# Interface mutations in an antibody Fv against an HxlR-type helix-turn-helix protein

The target, an HTH hxlR-type domain-containing protein from the Bacteroidota/Chlorobiota group: MENNLNPAHCPAMDTIALIGGRWKVVILHVLSKHARRFGEISVRVPSISRKVLTEQLKELEADGLISRKQYNELPRKVEYALTEYGESLCPLLAYIAAWTKESVHTRLN

The starting antibody Fv: VH: QITLKESGPTLVKPTQTLTLTCTFSGFSLSPRGGLISWIRQPPGKALEWLALINGSGIQYNNPSLKSRLTVTKDTSKNQVVLTMTNMDPVDTATYYCARVRRSSGFHYWGQGTLVTVSS VL: DIQMTQSPSSLSTSVGDRVTITCRASQGIERLLAWYQQKPGKAPKLLIYEASTLRSGVASRFSGSGSGTDFTFTISSLQPEDVATYFCQQSYEYPPTFGQGTKLEIK

Modelled complex:
């Protein structure tokens, strides 16, 4: 029997630990469209440094949300893509975007 | 080998609720993987995307139809179910379920089932 | 929603001819466009994604080009088995949307 008497624990906090922060949702959104190289991600995520992007991609890969594929060609090509686990977030992210559009953008004109 | 097949009624009267089942094989719709979409095509007209569902049962529905659509899953039967309320003759279409990886478009389709809405 | 406008609506031409179909998006969609072939009574078949990338197993006579709002699908030399309806589809934002289709026939 699992102990669930900790009132500070919220399952949504586990989701925030997985995809939260300034960068991960945007990176996942960018990759939801198609696989991309590091530079292609970088130009689509404003204000992210190369160091921070590298760290974010490593974390997303370690959590199983993205994969990294290295191609046998010259110059060496590396692409990042959503895994099936990463793709499972797509309906959630679409719903959040729709809520924001209706709630935030409509009111803030 | 990945396959999908749609099943359900072929004739529905106006105002009735349509229920269609997508039965699939060759992959799992697990909490950590898989996306299935419903798409329809009225005779002689463009395809219209209806909804998608993930392995956790989270759905996202086309905003133009969102109040009429419910998508659920039954992982034990490898099935996804579309429910569409208040059917109208303009909803006459071939209904497809499809599996997609985002960058490849809709890669695997069922054969489709024609649903006619008439009195 | 992003509207996809496709032309021509139908086309009749001869075996061996070059076929060109166009698709225009109501806003910029980068290269996030796919082309499908659909034969009567069958589900659509994905031919091209990301505007110009051929799906594995698709004949090399099929090609796609374009970016932004204007896209082109080409069959370099029409074959009898290419008689079908062809659709474009954007994957830039939800909901993904499709062109009306181009019915291709042989004279």
């Amino acid at each position: 029997m699992e102990n669930n008497l900790n009132p500070a624990h919220c399952p949504a906090m586990d989701t925030i630990a997985l995809i939260g922060g300034r960068w991960k949702v945007v990176i996942l959104h960018v990759l939801s469209k198609h696989a991309r190289r590091f530079g292609e991600i970088s130009v689509r995520v404003p204000s992210i440094s190369r160091k921070v992007l590298t760290e974010q991609l490593k974390e997303l890969e370690a959590d199983g949300l993205i994969s990294r594929k290295q191609y046998n060609e010259l110059p060496r090509k590396v692409e990042y893509a959503l895994t099936e686990y990463g793709e499972s977030l797509c309906p959630l992210l679409a719903y959040i975007a729709a809520w924001t559009k209706e709630s935030v953008h409509t009111r803030l004109n | 080998q990945i396959t999908l097949k749609e099943s359900g009624p072929t004739l529905v009267k106006p105002t009735q609720t349509l229920t269609l089942t997508c039965t699939f094989s060759g992959f799992s719709l697990s909490p950590r993987g898989g996306l299935i979409s419903w798409i329809r095509q009225p005779p002689g007209k463009a395809l219209e995307w209806l909804a998608l569902i993930n392995g956790s049962g989270i759905q996202y529905n086309n905003p133009s139809l969102k109040s009429r659509l419910t998508v659920t899953k039954d992982t034990s039967k490898n099935q996804v179910v579309l429910t569409m309320t208040n059917m109208d003759p303009v909803d006459t279409a071939t209904y497809y379920c499809a599996r997609v990886r985002r960058s490849s478009g809709f890669h695997y389709w069922g054969q489709g089932t024609l649903v006619t809405v008439s009195s | 929603d992003i509207q996809m406008t496709q032309s021509p609506s139908s086309l009749s031409t001869s075996v061996g001819d070059r076929v060109t179909i166009t698709c225009r998006a109501s806003q910029g969609i980068e290269r996030l466009l796919a082309w499908y072939q659909q034969k009567p009574g069958k589900a659509p078949k994905l031919l091209i994604y990301e505007a110009s990338t051929l799906r594995s197993g698709v004949a090399s006579r099929f090609s796609g080009s374009g970016s932004g709002t204007d896209f082109t699908f080409t069959i370099s030399s029409l074959q009898p088995e290419d008689v079908a309806t062809y659709f474009c589809q954007q994957s830039y934002e939800y909901p993904p949307t499709f062109g009306q289709g181009t019915k291709l026939e042989i004279k």

The site centres on a helical stretch of the target from Glu84 to Tyr95, where acidic Glu84 and Glu87 precede a largely nonpolar surface around Pro91. Beside it lie Ser32, Lys33 and the loop from His34 to Arg36. In the starting design, VH covers the helix and VL mainly meets the loop region.

Binder residues are marked VH or VL, unmarked residues belong to the target, and numbering is sequential along each chain. All structures and binding outcomes here are computed, with none measured experimentally. Each variant is built on and compared with the working design, the best obtained up to that point.

## 1. VH Arg102→Ile/VL Thr53→Lys

In the predictions, VH Arg102→Ile/VL Thr53→Lys appears to boost binding. In CDR-H3, VH Arg102 only grazes the target, whereas isoleucine settles against Ser32, Glu87 and Cys90, suggesting that a nonpolar side chain fits better here. VL position 53, in CDR-L2, makes no stable contact before or after. Elsewhere, VH Gly34 gains a backbone hydrogen bond to Glu84, VH Ile58 reaches Leu92 and VL Tyr92 closes on Lys33, while VL Glu30 loses its salt bridge to Arg44. Both mutations enter the working design.

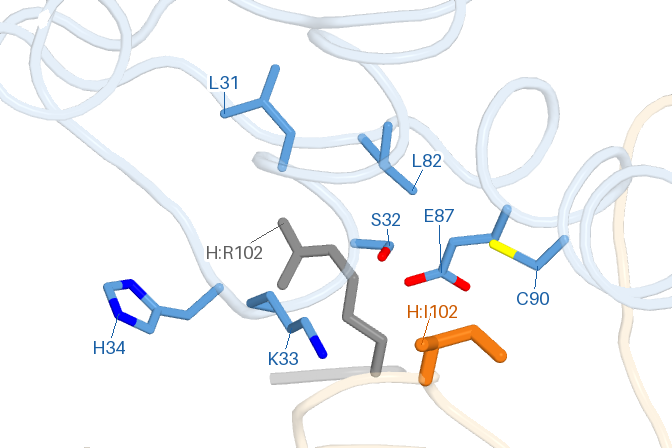
VH Arg102→Ile near target Ser32, Glu87 and Cys90, with the old side chain in gray, the new one in orange and target residues in blue. Only one of the repeated predictions is pictured each time, with dashes for its possible hydrogen bonds; some don't hold up in repeat predictions, and the text doesn't count them.

## 2. VH Arg32→Met/VL Leu32→His

The VH Arg32→Met/VL Leu32→His variant is predicted to bind far less avidly than the working design and is discarded. VH Arg32, in CDR-H1, normally rests on Tyr85 and shares a main-chain hydrogen bond with it, while VL Leu32, in CDR-L1, lies against Lys33 and His34. The variant cannot be placed reliably on the target, so either contact could be the one disturbed.

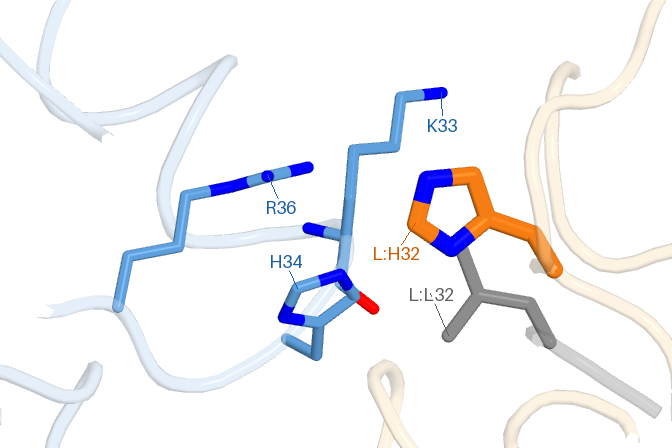
VL Leu32→His beside target Lys33, His34 and Arg36.

## 3. VH Leu35→Lys/Asn54→Trp

Modelling suggests that, upon VH Leu35→Lys/Asn54→Trp, the binder loses affinity, and neither mutation is kept. VH Leu35 covers Glu87 and Pro91, and VH Asn54, in CDR-H2, hydrogen-bonds to the backbone of Ser88. No dependable complex emerges, but lysine plausibly brings charge against the proline ring, and tryptophan replaces a compact amide with a much larger group.

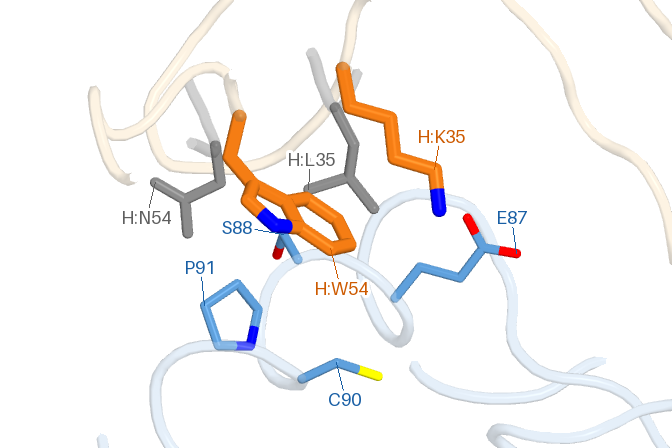
VH Leu35→Lys/Asn54→Trp with target Glu87, Ser88, Cys90 and Pro91.

## 4. VH Ser103→His/VL Tyr94→Arg

By computation, VH Ser103→His/VL Tyr94→Arg appears to compromise binding severely, and the working design stands. There, VH Ser103 contacts His34 and VL Tyr94, in CDR-L3, contacts Ala94. The new contacts are uncertain. An imidazole may crowd the target loop, or arginine may be a poor partner for a nonpolar methyl group.

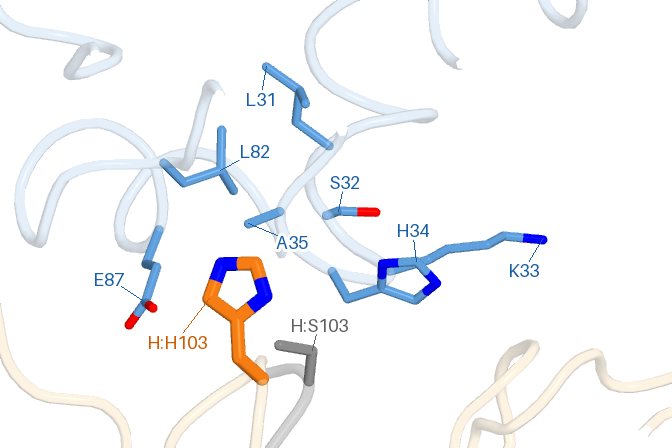
VH Ser103→His near target Ser32, Lys33, His34 and Ala35.

## 5. VH Leu52→His/Ile102→Pro

The VH Leu52→His/Ile102→Pro variant is expected to bind much less avidly than the working design and is dropped. It replaces VH Leu52, which sits on Pro91, and VH Ile102, which meets Ser32, Glu87 and Cys90. Without a trustworthy structure, one can only infer that histidine is too polar for the first surface or that proline distorts CDR-H3.

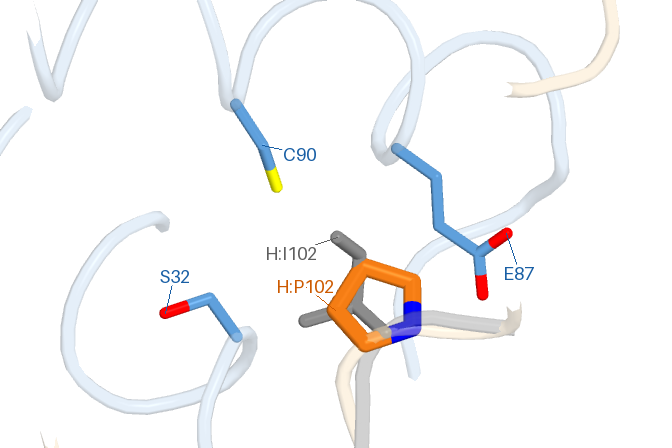
VH Ile102→Pro with target Ser32, Glu87 and Cys90.

## 6. VH Arg101→His/VL Leu32→Tyr

Modelling suggests that, upon VH Arg101→His/VL Leu32→Tyr, the binder loses much of its affinity, so the pair is set aside. VH Arg101 forms a salt bridge with Glu87 that a shorter, mostly neutral histidine is unlikely to preserve. Tyrosine also adds bulk where VL Leu32 meets Lys33 and His34. Either could explain why no clear binding mode is found.

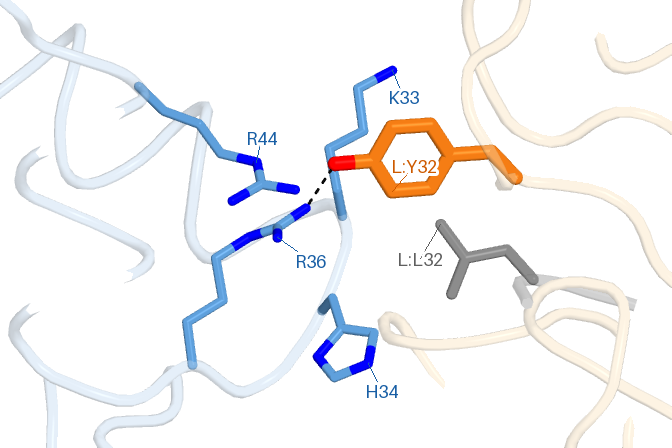
VL Leu32→Tyr near target Lys33, His34, Arg36 and Arg44.

## 7. VH Ser103→Thr/VL Tyr92→Trp

In the predictions, VH Ser103→Thr/VL Tyr92→Trp appears to be neutral. Both conservative mutations preserve their contacts: VH Thr103 still touches His34, and VL Trp92, in CDR-L3, keeps the packing and backbone hydrogen bond to Lys33. The salt bridge between VL Glu30 and Arg44 returns without net benefit, and the working design is unchanged.

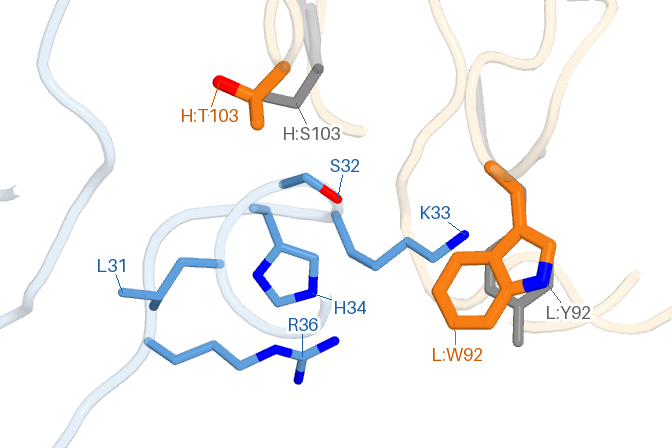
VH Ser103→Thr/VL Tyr92→Trp around target Ser32, Lys33 and His34.

## 8. VH Gly33→His/VL Leu32→Gln

The VH Gly33→His/VL Leu32→Gln variant is predicted to bind about as well as the working design. VH His33 lies against Glu84, which glycine only brushes. The flexible VL Gln32 retains leucine's contacts with Lys33 and His34 and adds a hydrogen bond to the Lys33 backbone. Other contacts appear too, including a backbone hydrogen bond from VH Pro31 to Ser88. A richer interface thus need not raise predicted affinity, and the variant is not adopted.

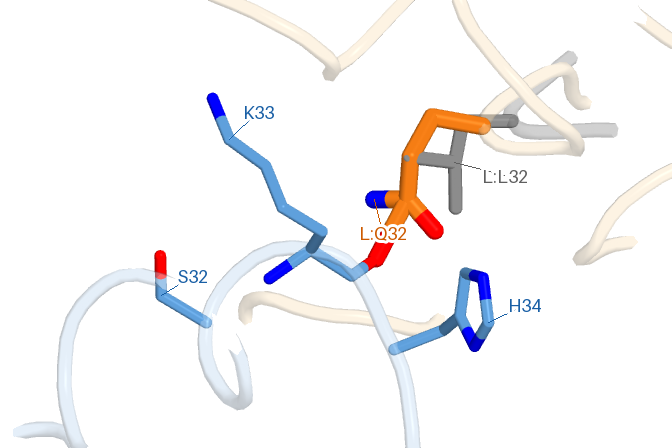
VL Leu32→Gln beside target Ser32, Lys33 and His34.

## 9. VH Arg32→Tyr/Leu35→Met

Modelling suggests that, upon VH Arg32→Tyr/Leu35→Met, affinity falls sharply, and the variant is rejected. These CDR-H1 mutations alter the side chain lying on Tyr85 and the one covering Glu87 and Pro91. The resulting complex is too uncertain to interpret, although the loop's fit along the helix may be sensitive to side-chain shape.

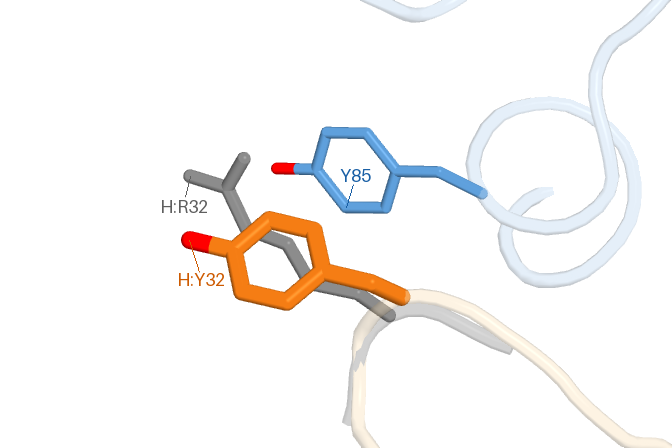
VH Arg32→Tyr with target Tyr85.

## 10. VH Arg32→Phe/VL Glu30→His

By computation, VH Arg32→Phe/VL Glu30→His appears to weaken binding greatly and is not carried forward. Besides changing the partner of Tyr85, it removes the CDR-L1 carboxylate that pairs with Arg36. Lost charge complementarity is a reasonable explanation, but there is no reliable bound arrangement to confirm it.

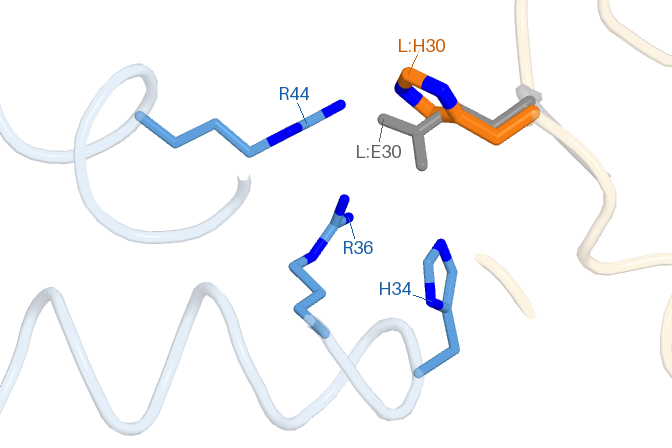
VL Glu30→His, laid onto the earlier design's pose, near target His34, Arg36 and Arg44.

## 11. VH Tyr60→Leu/Ile102→Trp

The VH Tyr60→Leu/Ile102→Trp variant is predicted to bind more avidly than the working design and replaces it. VH Trp102 keeps isoleucine's contacts, extends to Pro91 and Ala94, and adds a backbone hydrogen bond to Glu87. In CDR-H2, VH Leu60 stays on Ala94 and Tyr95 but gives up tyrosine's contact with Pro91. The mutations may be complementary, with the broad indole covering nonpolar surface that the smaller leucine leaves free.

VH Ser103 also gains a hydrogen bond to the Ser32 backbone. Against this, VH Gly34 loses its bond to Glu84, and VH Asn54 and VH Ile58 no longer pack against Ser88 and Leu92, respectively.

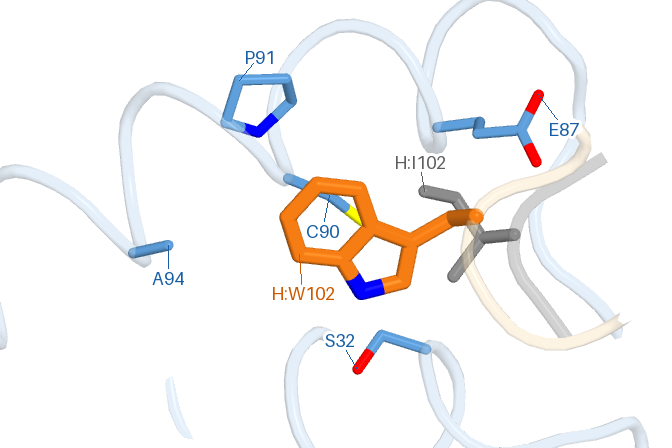
VH Ile102→Trp among target Ser32, Glu87, Cys90, Pro91 and Ala94.

## 12. VH Arg32→Thr/VL Glu93→Asp

Modelling suggests that, upon VH Arg32→Thr/VL Glu93→Asp, the binder loses affinity, so the working design stays. VH Thr32 preserves both the main-chain hydrogen bond and the packing with Tyr85, and VL Asp93 gives up only a marginal contact with Lys33. Contacts with Ser88 and Leu92 are even gained elsewhere, so the interface does not explain the decline.

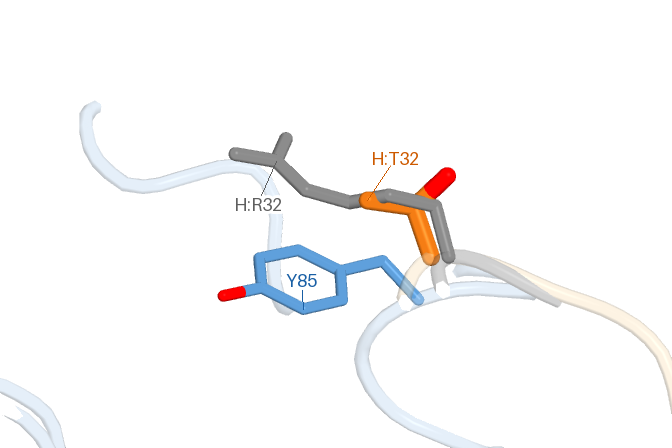
VH Arg32→Thr beside target Tyr85.

## 13. VH Leu52→Lys/Arg99→Tyr

In the predictions, VH Leu52→Lys/Arg99→Tyr appears to compromise binding heavily and is discarded. No credible docking results, but the original contacts suggest possible costs. Lysine puts a charge where VH Leu52 covers Pro91, and tyrosine cannot reproduce the salt bridge from VH Arg99, in CDR-H3, to Glu84.

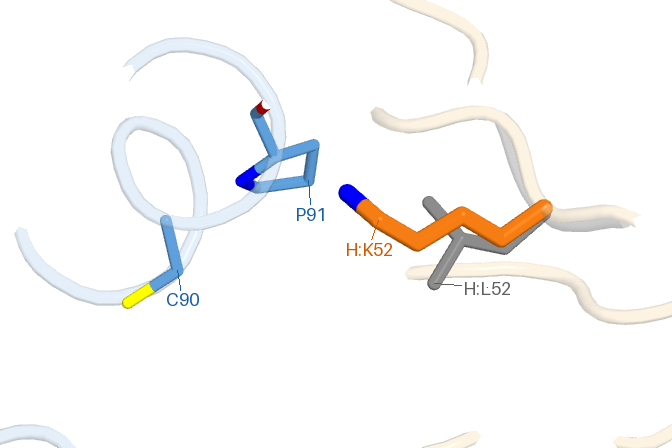
VH Leu52→Lys, superposed on the earlier design's pose, with target Cys90 and Pro91.

## 14. VH Val100→Lys/VL Leu32→Trp

The VH Val100→Lys/VL Leu32→Trp variant is expected to bind far less avidly than the working design and is dropped. Its placement on the target is unresolved. VH Val100 has no stable target contact, so any effect of lysine may act through the shape of CDR-H3. VL Leu32 lies directly against Lys33, where an indole may be too large.

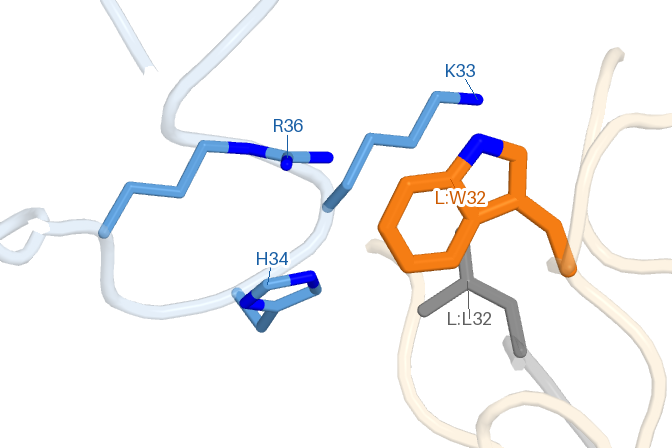
VL Leu32→Trp near target Lys33, His34 and Arg36.

## 15. VH Leu60→Tyr/Ser103→Asp

Modelling suggests that, upon VH Leu60→Tyr/Ser103→Asp, affinity drops steeply, and neither mutation is retained. VH Leu60 contacts Ala94 and Tyr95, while VH Ser103 touches Lys33 and bonds to the Ser32 backbone. The variant yields no convincing complex. Tyrosine is accommodated in earlier designs but might now compete with VH Trp102 for space; alternatively, aspartate may fail to replace serine as a hydrogen-bond donor.

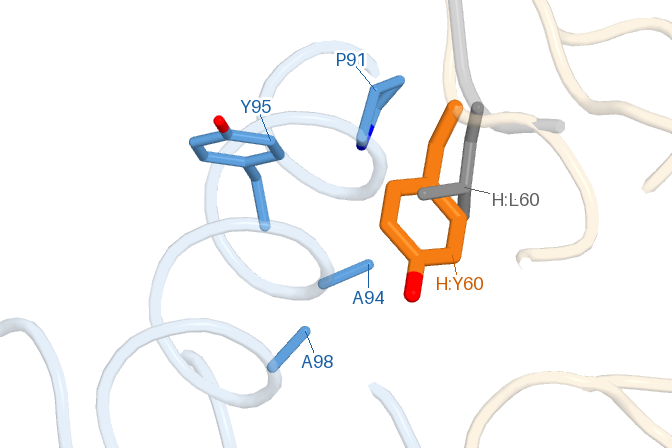
VH Leu60→Tyr with target Pro91, Ala94, Tyr95 and Ala98.

## 16. VH Pro31→Thr/Arg32→Tyr

By computation, VH Pro31→Thr/Arg32→Tyr appears to weaken binding, and the working design stands. VH Thr31 loses proline's glancing contact with Ser88. VH Tyr32 still lies on Tyr85, but the main-chain hydrogen bond disappears. This points to a shift in CDR-H1, which either the loss of the rigid proline or the new aromatic ring could cause.

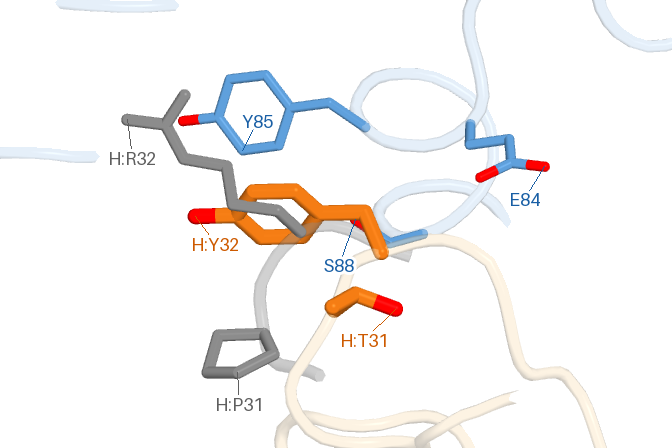
VH Pro31→Thr/Arg32→Tyr near target Glu84, Tyr85 and Ser88.

## 17. VL Leu32→Ala/Tyr94→Met

The VL Leu32→Ala/Tyr94→Met variant is predicted to bind far more avidly than the working design, and both mutations are kept. VL Ala32 only skims Lys33 and His34, where leucine presses on Lys33. VL Tyr94 has no stable target contact by this stage, and neither does its replacement.

The gains lie elsewhere: VH Gly34 recovers its backbone hydrogen bond to Glu84, and VH Ile58 meets Leu92 and Tyr95, although VH Leu35 leaves Glu87 and Pro91 and VH Trp102 leaves Ala94. Smaller VL side chains may allow the whole Fv to seat differently, but the contributions of the mutations cannot be separated.

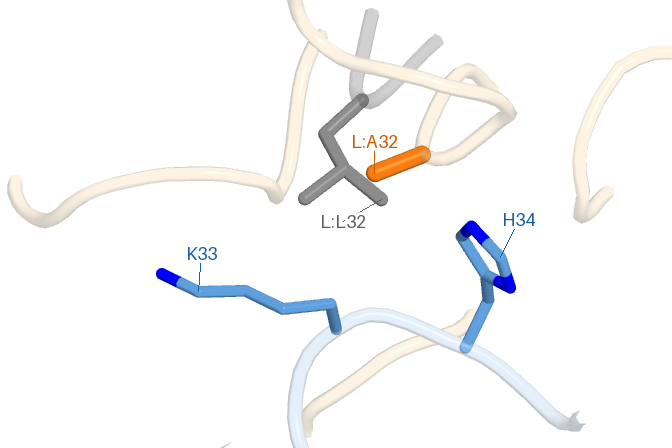
VL Leu32→Ala beside target Lys33 and His34.

## The resulting design

Variant 17 is the best overall, with a confidently modelled interface and far better predicted binding than the starting design. It carries VH Tyr60→Leu/Arg102→Trp and VL Leu32→Ala/Thr53→Lys/Tyr94→Met.

Its sequence: VH: QITLKESGPTLVKPTQTLTLTCTFSGFSLSPRGGLISWIRQPPGKALEWLALINGSGIQLNNPSLKSRLTVTKDTSKNQVVLTMTNMDPVDTATYYCARVRWSSGFHYWGQGTLVTVSS VL: DIQMTQSPSSLSTSVGDRVTITCRASQGIERALAWYQQKPGKAPKLLIYEASKLRSGVASRFSGSGSGTDFTFTISSLQPEDVATYFCQQSYEMPPTFGQGTKLEIK

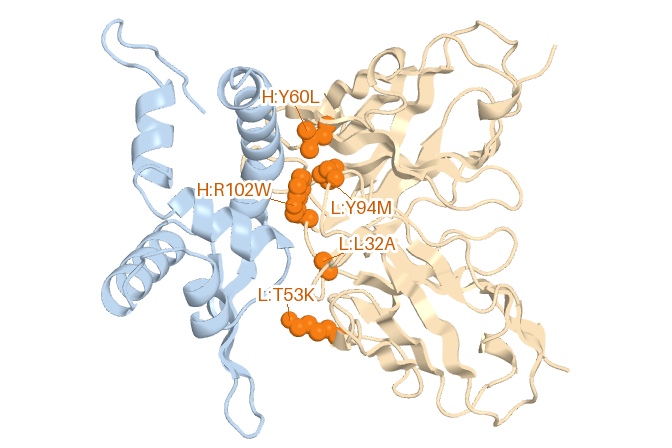
The whole final complex, with the target in pale blue, the binder in pale orange and side chains that differ from the start as orange spheres.

## What the target favors in a binder

Because every variant carries a pair of mutations, preferences at single positions remain inferences. Along the helix, the predictions favor nonpolar coverage of Pro91 and its neighbours by VH Leu52, VH Ile58 and VH Leu60, with a large hydrophobic residue, VH Trp102, spanning from there to Ser32. The acidic end suits positive partners: VH Arg99 for Glu84 and VH Arg101 for Glu87. Hydrogen bonds involving the backbone link VH Arg32 to Tyr85, VH Gly34 to Glu84, VH Asn54 to Ser88 and VH Gln59 to Tyr95.

Around the target loop, the predictions favor complementary charges together with reduced bulk at VL positions 32 and 94. In the final complex, VL Glu30 pairs with Arg36 and Arg44, and VL Arg31 pairs with Glu40 while hydrogen-bonding to His34 and Ala35. VL Lys53, initially without a partner, pairs with Glu79, where it may offset the nearby like charge of VL Glu50. An aromatic residue at VL position 92 lies against Lys33, and a small hydroxyl side chain is tolerated at VH position 103.

The predictions disfavor variants with aromatic rings at VL position 32, polar or charged replacements for VH Leu52, proline at VH position 102, or histidine or aspartate at VH position 103. They also disfavor those that remove the salt-bridge partners of Glu84, Glu87 or Arg36, and every variant tried that replaces VH Arg32.